A phenylalanine in a surface loop is the most distinctive residue of this site on a bacterial response regulator. Leucines, prolines and glycines make up a largely nonpolar surface near it, bordered by charged side chains.

Target sequence: MKSSSIARALLLGGDASLSSLLMDVLAELGIALESGAPAGGCPDLVLVHVERGESLQRRLQRARELSPQGPIIVLLPFADERLMGLALRLGARDCFALGGPLGELRRVLLAHVPGHPSSVFISPGGAVPPSTESPHD

The starting design is a helical minibinder of 94 residues: SMSSEEKAEERRAKRRLRKNIVYHLKSIKKLLAELEELSKNNEEGKKIYKEAKEKYKYLVEAAKKAETVEELEKVLMEVFELADFVVEEVRKLE

In silico complex, binder last:
């Protein structure tokens, strides 16, 4: 039985700067980040990064091949309502533009991590994970 | 006086802010390359590109100089403003 205190996220796309940023954000939430191929099992969550000029459809298909049943969240550097809508139609569970406060990203991530203790207590009214009482996000 | 945990959280917050700034500056650099190409036969576009590139260079230096959470947050917000501007100008020209 895997420890219930650590969820695993797989990142597809992006570069080292994105991986480094997401590793810090996810570590606060108790989520381990993997890049590329999963290390020996189905990840709890797949994060798909897409920039302008990249194929959203191709990356989402790759994500489904690596995690046929798990949640997929699309990350964009900048808001793009048409692309976000397309991502949802193509089966992404959610989509987030990284050009905003990281607190909203934390909320989105926690809503979709299966079996993670914080995911059962997420409140739209601004619940804050106990480990992130810092005043800045 | 800040506790040990509060100092560690402040350092983590600064690190996240710096990484966020770097990530978005890299994305803006790619957008600026697009803007440069789209504006190569347009004098107004060339002027807009030059202004955006100068702001980009300023923000790169401002990020290096920022030392507090508040300073980093200000730089990040200016980075987002530049990103919004460049995205809109690219959309006008494509």
């Amino acid at each position: 039985m895997k420890s219930s205190s650590i969820a695993r996220a797989l990142l597809l796309g992006g570069d080292a700067s994105l991986s480094s940023l997401l590793m810090d954000v996810l570590a606060e939430l108790g989520i381990a980040l993997e890049s590329g191929a999963p290390a020996g099992g189905c990840p709890d969550l797949v994060l798909v990064h897409v920039e302008r000029g990249e194929s959203l459809q191709r990356r989402l298909q790759r994500a489904r091949e690596l995690s046929p049943q798990g949640p997929i969240i699309v990350l964009l550097p900048f808001a793009d309502e048409r692309l976000m809508g397309l991502a949802l139609r193509l089966g992404a569970r959610d989509c987030f533009a990284l050009g905003g406060p990281l607190g909203e990203l934390r909320r989105v991530l926690l809503a979709h991590v299966p079996g993670h203790p914080s995911s059962v207590f997420i409140s739209p009214g601004g619940a804050v994970p106990p480990s992130t009482e810092s005043p800045h996000d | 006086s800040m506790s040990s945990e509060e100092k560690a959280e402040e350092r983590r917050a600064k690190r996240r802010l710096r990484k966020n700034i770097v990530y978005h500056l890299k994305s803006i650099k790619k957008l600026l390359a697009e803007l440069e190409e789209l504006s190569k036969n347009n004098e107004e576009g060339k002027k807009i590109y030059k202004e955006a590139k100068e702001k980009y260079k300023y923000l790169v230096e401002a990020a290096k100089k920022a030392e507090t959470v508040e300073e980093l947050e200000k730089v990040l917000m200016e980075v987002f403003e530049l990103a919004d501007f460049v995205v809109e100008e690219v959309r006008k020209l494509e």

All structures and binding outcomes described here come from computation, with no experimental measurement. The binder meets the target mainly through its first and third helices. Each design is made from the parent, the best design up to that point, and is compared with it.

The first design, Y23W, replaces a helix 1 tyrosine that lies against target Leu18, His49, Pro77 and Leu98 and hydrogen-bonds to His49. It ranks far worse, and no reliable bound arrangement is predicted. The larger indole probably fits this space poorly, and it lacks the hydroxyl with which tyrosine can engage the histidine.

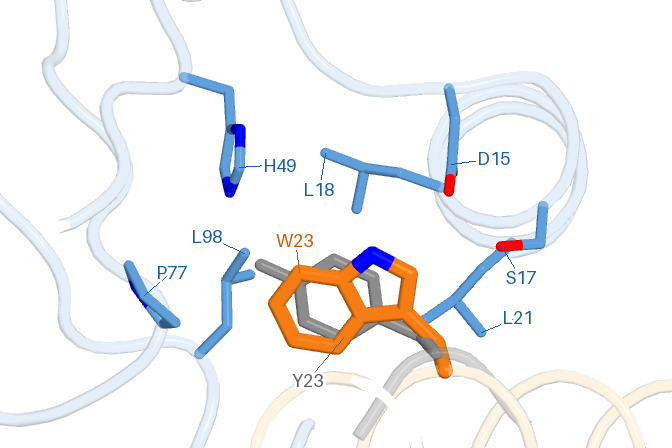
Y23W, with the old side chain in gray, the new one in orange, and target residues including Leu18, His49, Pro77 and Leu98 in blue. Only one of the repeated predictions is pictured each time, with dashes for its possible hydrogen bonds; some don't hold up in repeat predictions, and the text doesn't count them.

N20D turns an amide resting on target Leu21 into a carboxylate. The calculation strongly disfavors it and cannot place the binder with confidence. Because the two side chains are almost the same shape, the likely cause is the cost of stripping water from a negative charge beside a nonpolar surface.

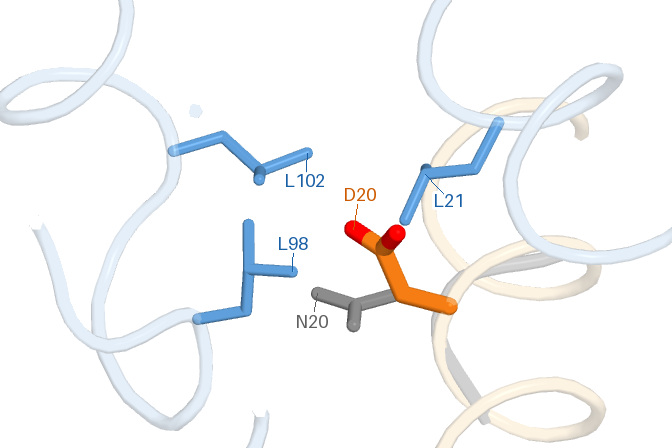
N20D overlaid on the parent's pose, near target Leu21, Leu98 and Leu102.

In helix 3, A83L enlarges an alanine that contacts target Phe78. This design comes out ahead in the prediction and becomes the parent. The leucine only grazes target Pro77 and Gly99, and binder Ser27 loses its packing against Phe78, so the contacts do not explain the gain.

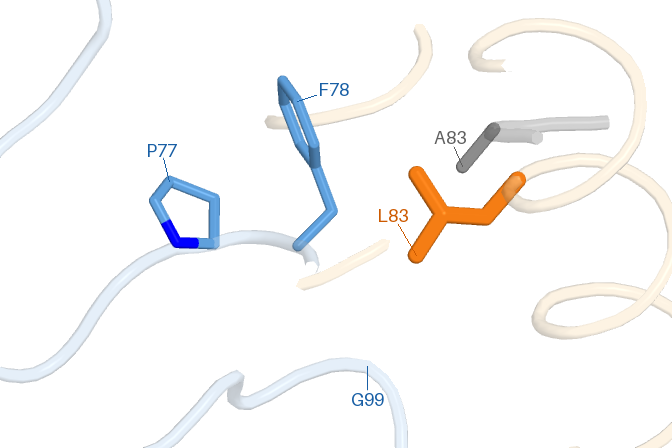
A83L beside target Pro77, Phe78 and Gly99.

I48V shortens a helix 2 residue that has no lasting contact with the target. The ranking is essentially unchanged, and the parent is kept. Valine makes no steady contact either, and the binder appears to tolerate this small loss of bulk away from the interface.

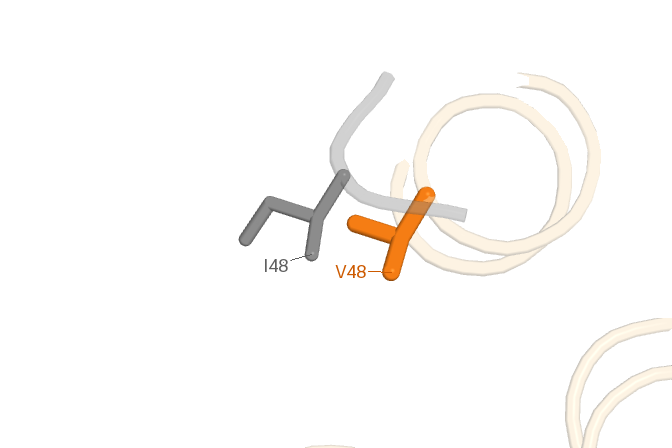
I48V, with no target residue near enough to be drawn.

The next design is K19T+K30H+M77L. Binder Lys19 lies along target Ser20, Leu21 and Asp24, hydrogen-bonding to the serine and forming a salt bridge with the aspartate. Binder Lys30 pairs with target Glu51, while Met77 brushes target His136. Predicted binding is much weaker, and no dependable complex emerges. Removing lysines that face acidic residues is a plausible cause, although the effects of the individual substitutions cannot be separated.

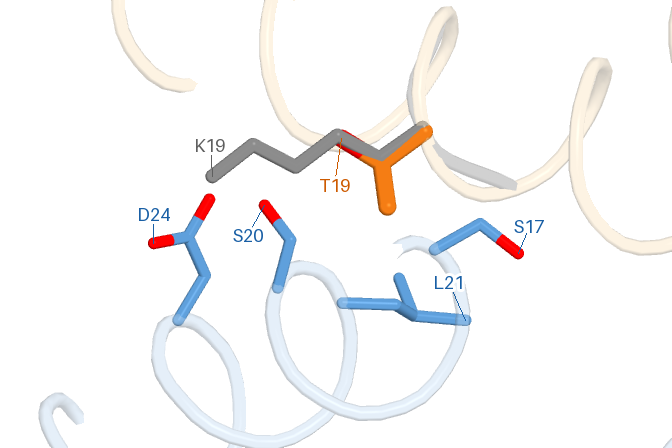
K19T overlaid on the parent's pose, with target Ser17, Ser20, Leu21 and Asp24.

N20S puts a smaller neutral residue in place of the asparagine on target Leu21. The design is about level with the parent and is not carried forward. Serine just reaches Leu21, and binder His24 no longer packs against target Gly99. Set beside N20D, this suggests that neutrality matters more here than close packing.

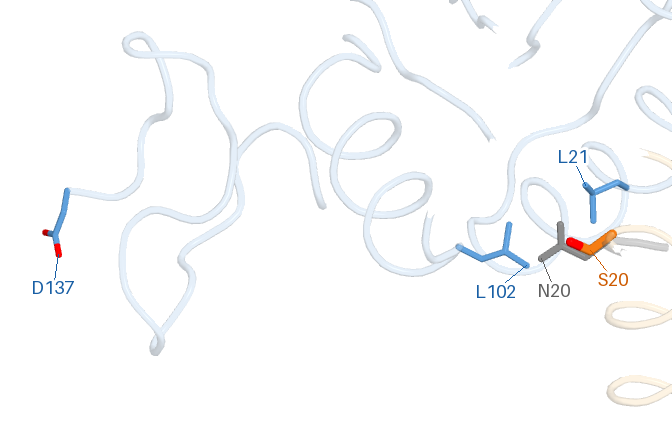
N20S with target Leu21, Leu102 and Asp137.

R16Y replaces an arginine that lies against target Asp24 and Glu28 and forms salt bridges with Glu28 and Asp137, but also sits near the positive charge of target Arg106. The result is far inferior by the score, with no trustworthy placement of the binder. A rigid aromatic ring may be hard to fit where the flexible arginine lay.

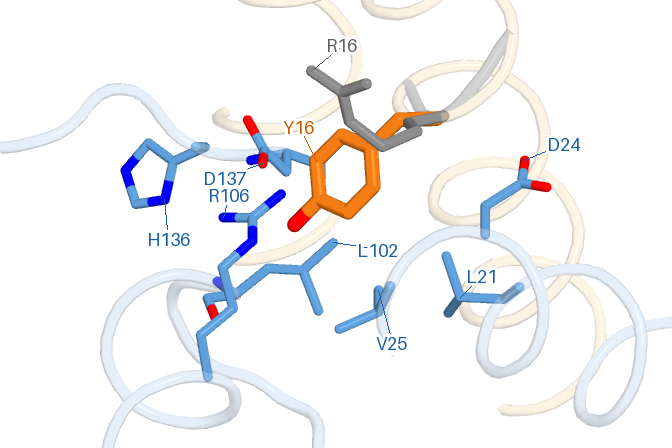
R16Y overlaid on the parent's pose, among target residues including Asp24, Val25, Arg106 and Asp137.

R15E reverses the charge of the neighboring arginine, which forms a salt bridge with target Asp24. It comes out far behind. The glutamate finds no steady partner, and binder Glu34, further along the helix, loses its packing against target Arg52. An attraction to Asp24 has probably become a repulsion.

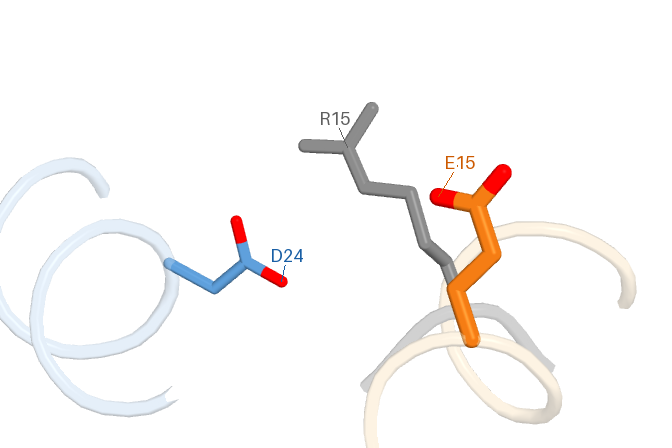
R15E and target Asp24.

R16I exchanges the arginine that pairs with target Glu28 and Asp137, close to target Arg106, for a branched aliphatic residue. The calculation strongly favors this design, which becomes the parent. Isoleucine gives up the salt bridges but still packs against target Asp24 and Glu28. Relief of repulsion from Arg106 may contribute, yet tyrosine also removes the charge, so the compact shape of isoleucine probably matters as well.

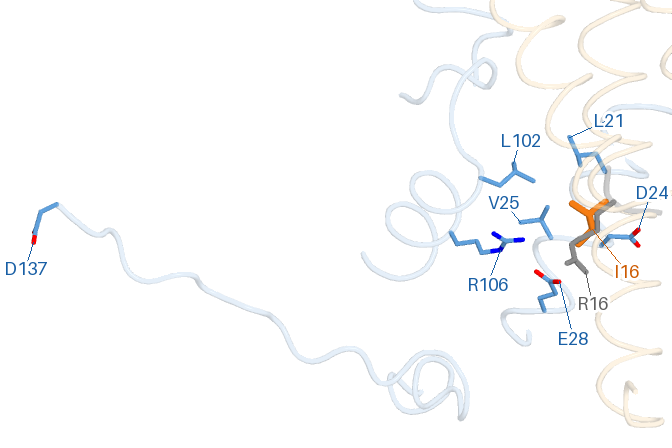
R16I among target residues including Asp24, Val25, Glu28 and Arg106.

H24N+K55E+V90I alters each helix. Binder His24 rests on target Leu98 and hydrogen-bonds to its backbone, Lys55 has no steady target contact, and Val90 lightly touches target Arg52. Predicted binding is about the same, so the parent stays. Asn24 only skims target Leu98 and Gly99, Glu55 finds no partner, and Ile90 keeps the light contact with Arg52. Binder Phe80 gains target Pro101, binder Leu83 trades Phe78 for Gly99, and binder Tyr23 loses Pro77. These gains and losses may roughly cancel.

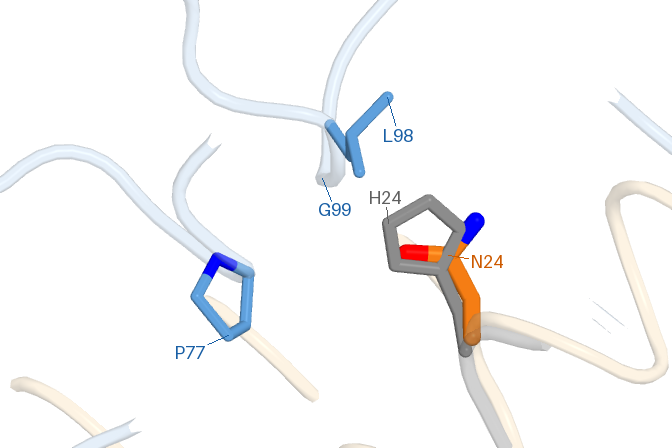
H24N beside target Pro77, Leu98 and Gly99.

Y23Q+H24N+R91G replaces the tyrosine bonded to target His49, the histidine on target Leu98, and an arginine that hydrogen-bonds to the backbone of target Ala79 and pairs with Asp80. The design ranks far worse, and its binding mode is left uncertain. Since H24N is tolerated in the preceding combination, suspicion falls on the lost aromatic ring and on the glycine, which removes polar contacts and may loosen helix 3. Neither is tested alone.

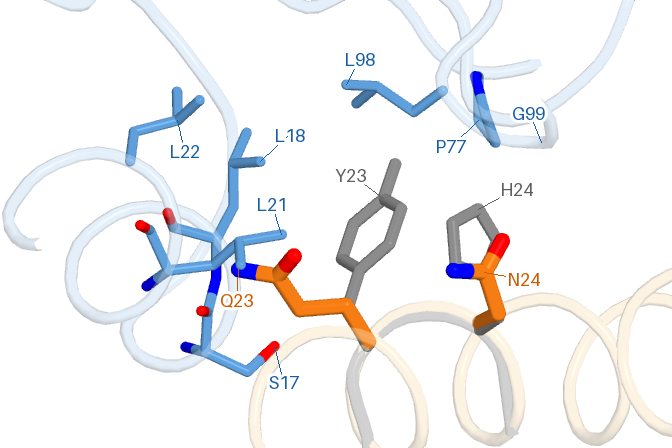
Y23Q and H24N overlaid on the parent's pose, with target residues including Leu18, Leu21, Pro77 and Leu98.

N20E introduces a longer, acidic side chain where the parent's asparagine contacts target Leu21 and Leu102. It is inferior by the score. The binder adopts a different pose, in which Glu20 forms a salt bridge with target Arg89. As with aspartate, the leucine surface seems unwelcoming to a negative charge, and a new ion pair elsewhere does not compensate.

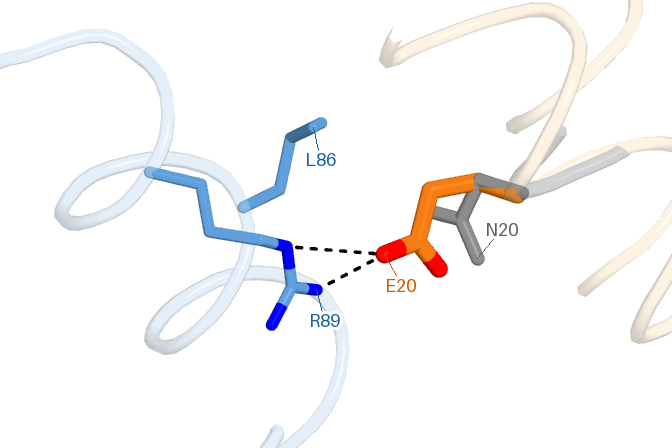
N20E with target Leu86 and Arg89, the parent binder overlaid on the new pose.

V90A trims the helix 3 valine that grazes target Arg52. Predicted binding is weaker. Alanine has no lasting target contact, and binder Arg91 loses its hydrogen bond to the backbone of target Ala79. Bulk at this position, from valine or the isoleucine tolerated earlier, may help seat the end of the helix.

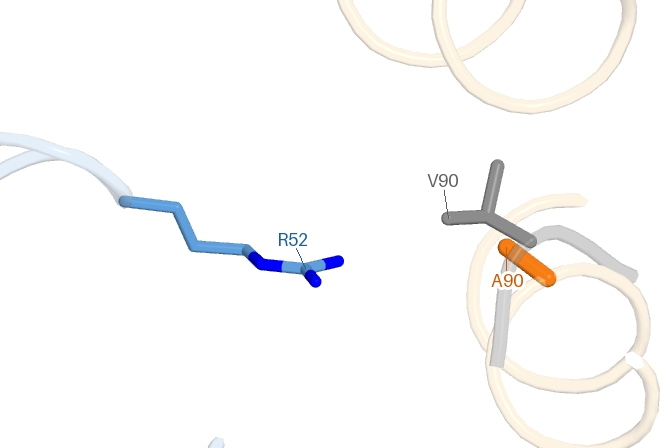
V90A and target Arg52.

In R15L+L31R+E34L, the substitutions fall on the arginine paired with target Asp24, a leucine against target Phe78, and the glutamate paired with target Arg52. The design is heavily disfavored by the calculation. Binder Leu15 scarcely reaches Asp24, Leu34 lies against Arg52 without balancing its charge, and Arg31 keeps contact with Phe78 while bringing a like charge close to Arg52. The hydrogen bond from binder Arg91 to target Ala79 also disappears. Poorer charge matching is the likely explanation, though no single substitution can be blamed.

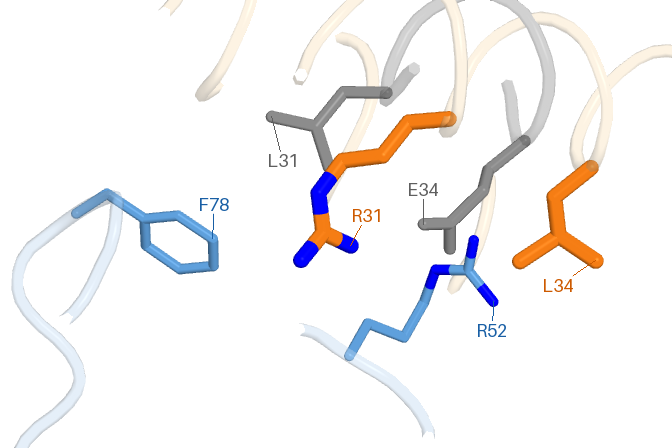
L31R and E34L with target Arg52 and Phe78.

E10D+H24N+E34D shortens binder Glu10, which has no steady target contact, and Glu34, which pairs with target Arg52, and again replaces the histidine on target Leu98. It ranks better and becomes the parent. Binder Asp10 remains without a partner, Asp34 preserves the salt bridge, and Asn24 lightly touches target Pro77, Leu98 and Gly99. Binder Leu31, Phe80 and Leu83 gain packing against target Arg52, Pro101 and Gly99, respectively. The latter two gains also appear with H24N+K55E+V90I, hinting that asparagine lets helix 3 settle closer, but the improvement can be credited only to the combination.

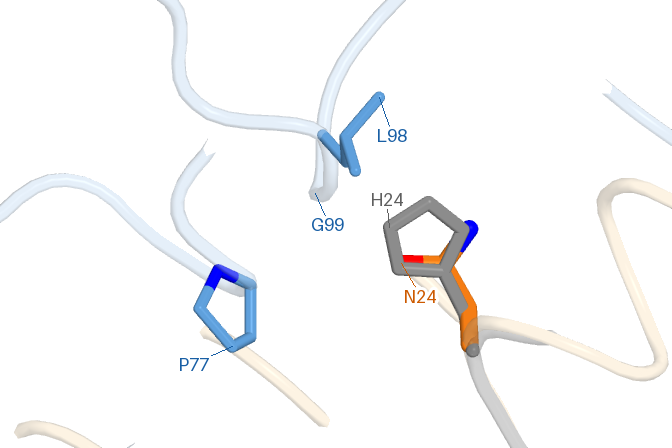
H24N with target Pro77, Leu98 and Gly99.

S27W places a large aromatic residue where serine only brushes target Pro77. This design comes out behind in the prediction. Tryptophan packs against target Glu51, Pro77 and Phe78, but binder Leu31 loses its contact with Arg52 and binder Leu83 its contact with Gly99. The ring may act as a wedge, making its own contacts at the expense of others.

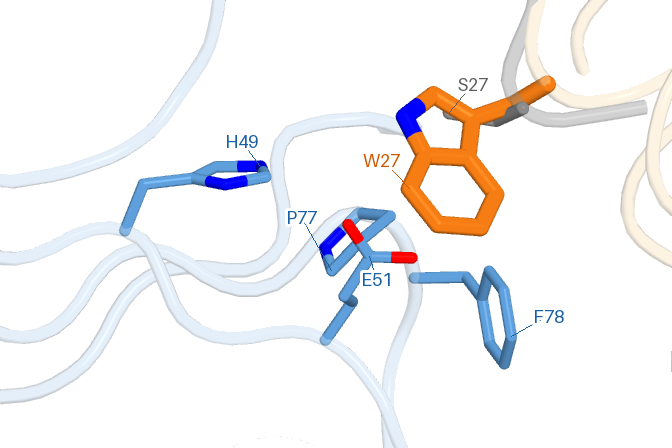
S27W among target His49, Glu51, Pro77 and Phe78.

The best design overall carries E10D+R16I+H24N+E34D+A83L. It ranks far better than the starting design, and its interface is predicted with confidence.

Final sequence: SMSSEEKAEDRRAKRILRKNIVYNLKSIKKLLADLEELSKNNEEGKKIYKEAKEKYKYLVEAAKKAETVEELEKVLMEVFELLDFVVEEVRKLE

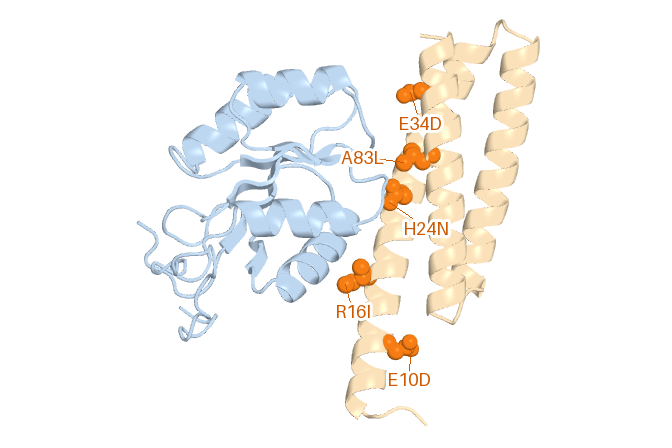
The final complex, with the target in pale blue, the binder in pale orange, and side chains that differ from the start as orange spheres.

Against this target, the predictions favor a closely fitted, largely nonpolar center flanked by complementary charges. Binder Tyr23 lies on target Leu18 and Leu98 and hydrogen-bonds to His49. Aliphatic side chains at binder positions 31, 83 and 87 surround target Phe78, while binder Phe80 covers the target loop from Gly99 to Pro101. Isoleucine is preferred to arginine or tyrosine at binder position 16, a small neutral residue suits position 20, and position 90 does better with more bulk than alanine.

Around this center, the favored design presents Arg15 and Lys19 to target Asp24, Lys26 to target Asp15, Lys30 to target Glu51, and Asp34 and Glu94 to target Arg52, with Arg91 bonded to the backbone of target Ala79. Of these binder residues, only Arg15 is tested by a single substitution. The predictions argue against acidic residues at binder positions 15 and 20, against combinations that strip away the flanking salt bridges, and against oversized rings, namely tyrosine at position 16 and tryptophan at 23 or 27.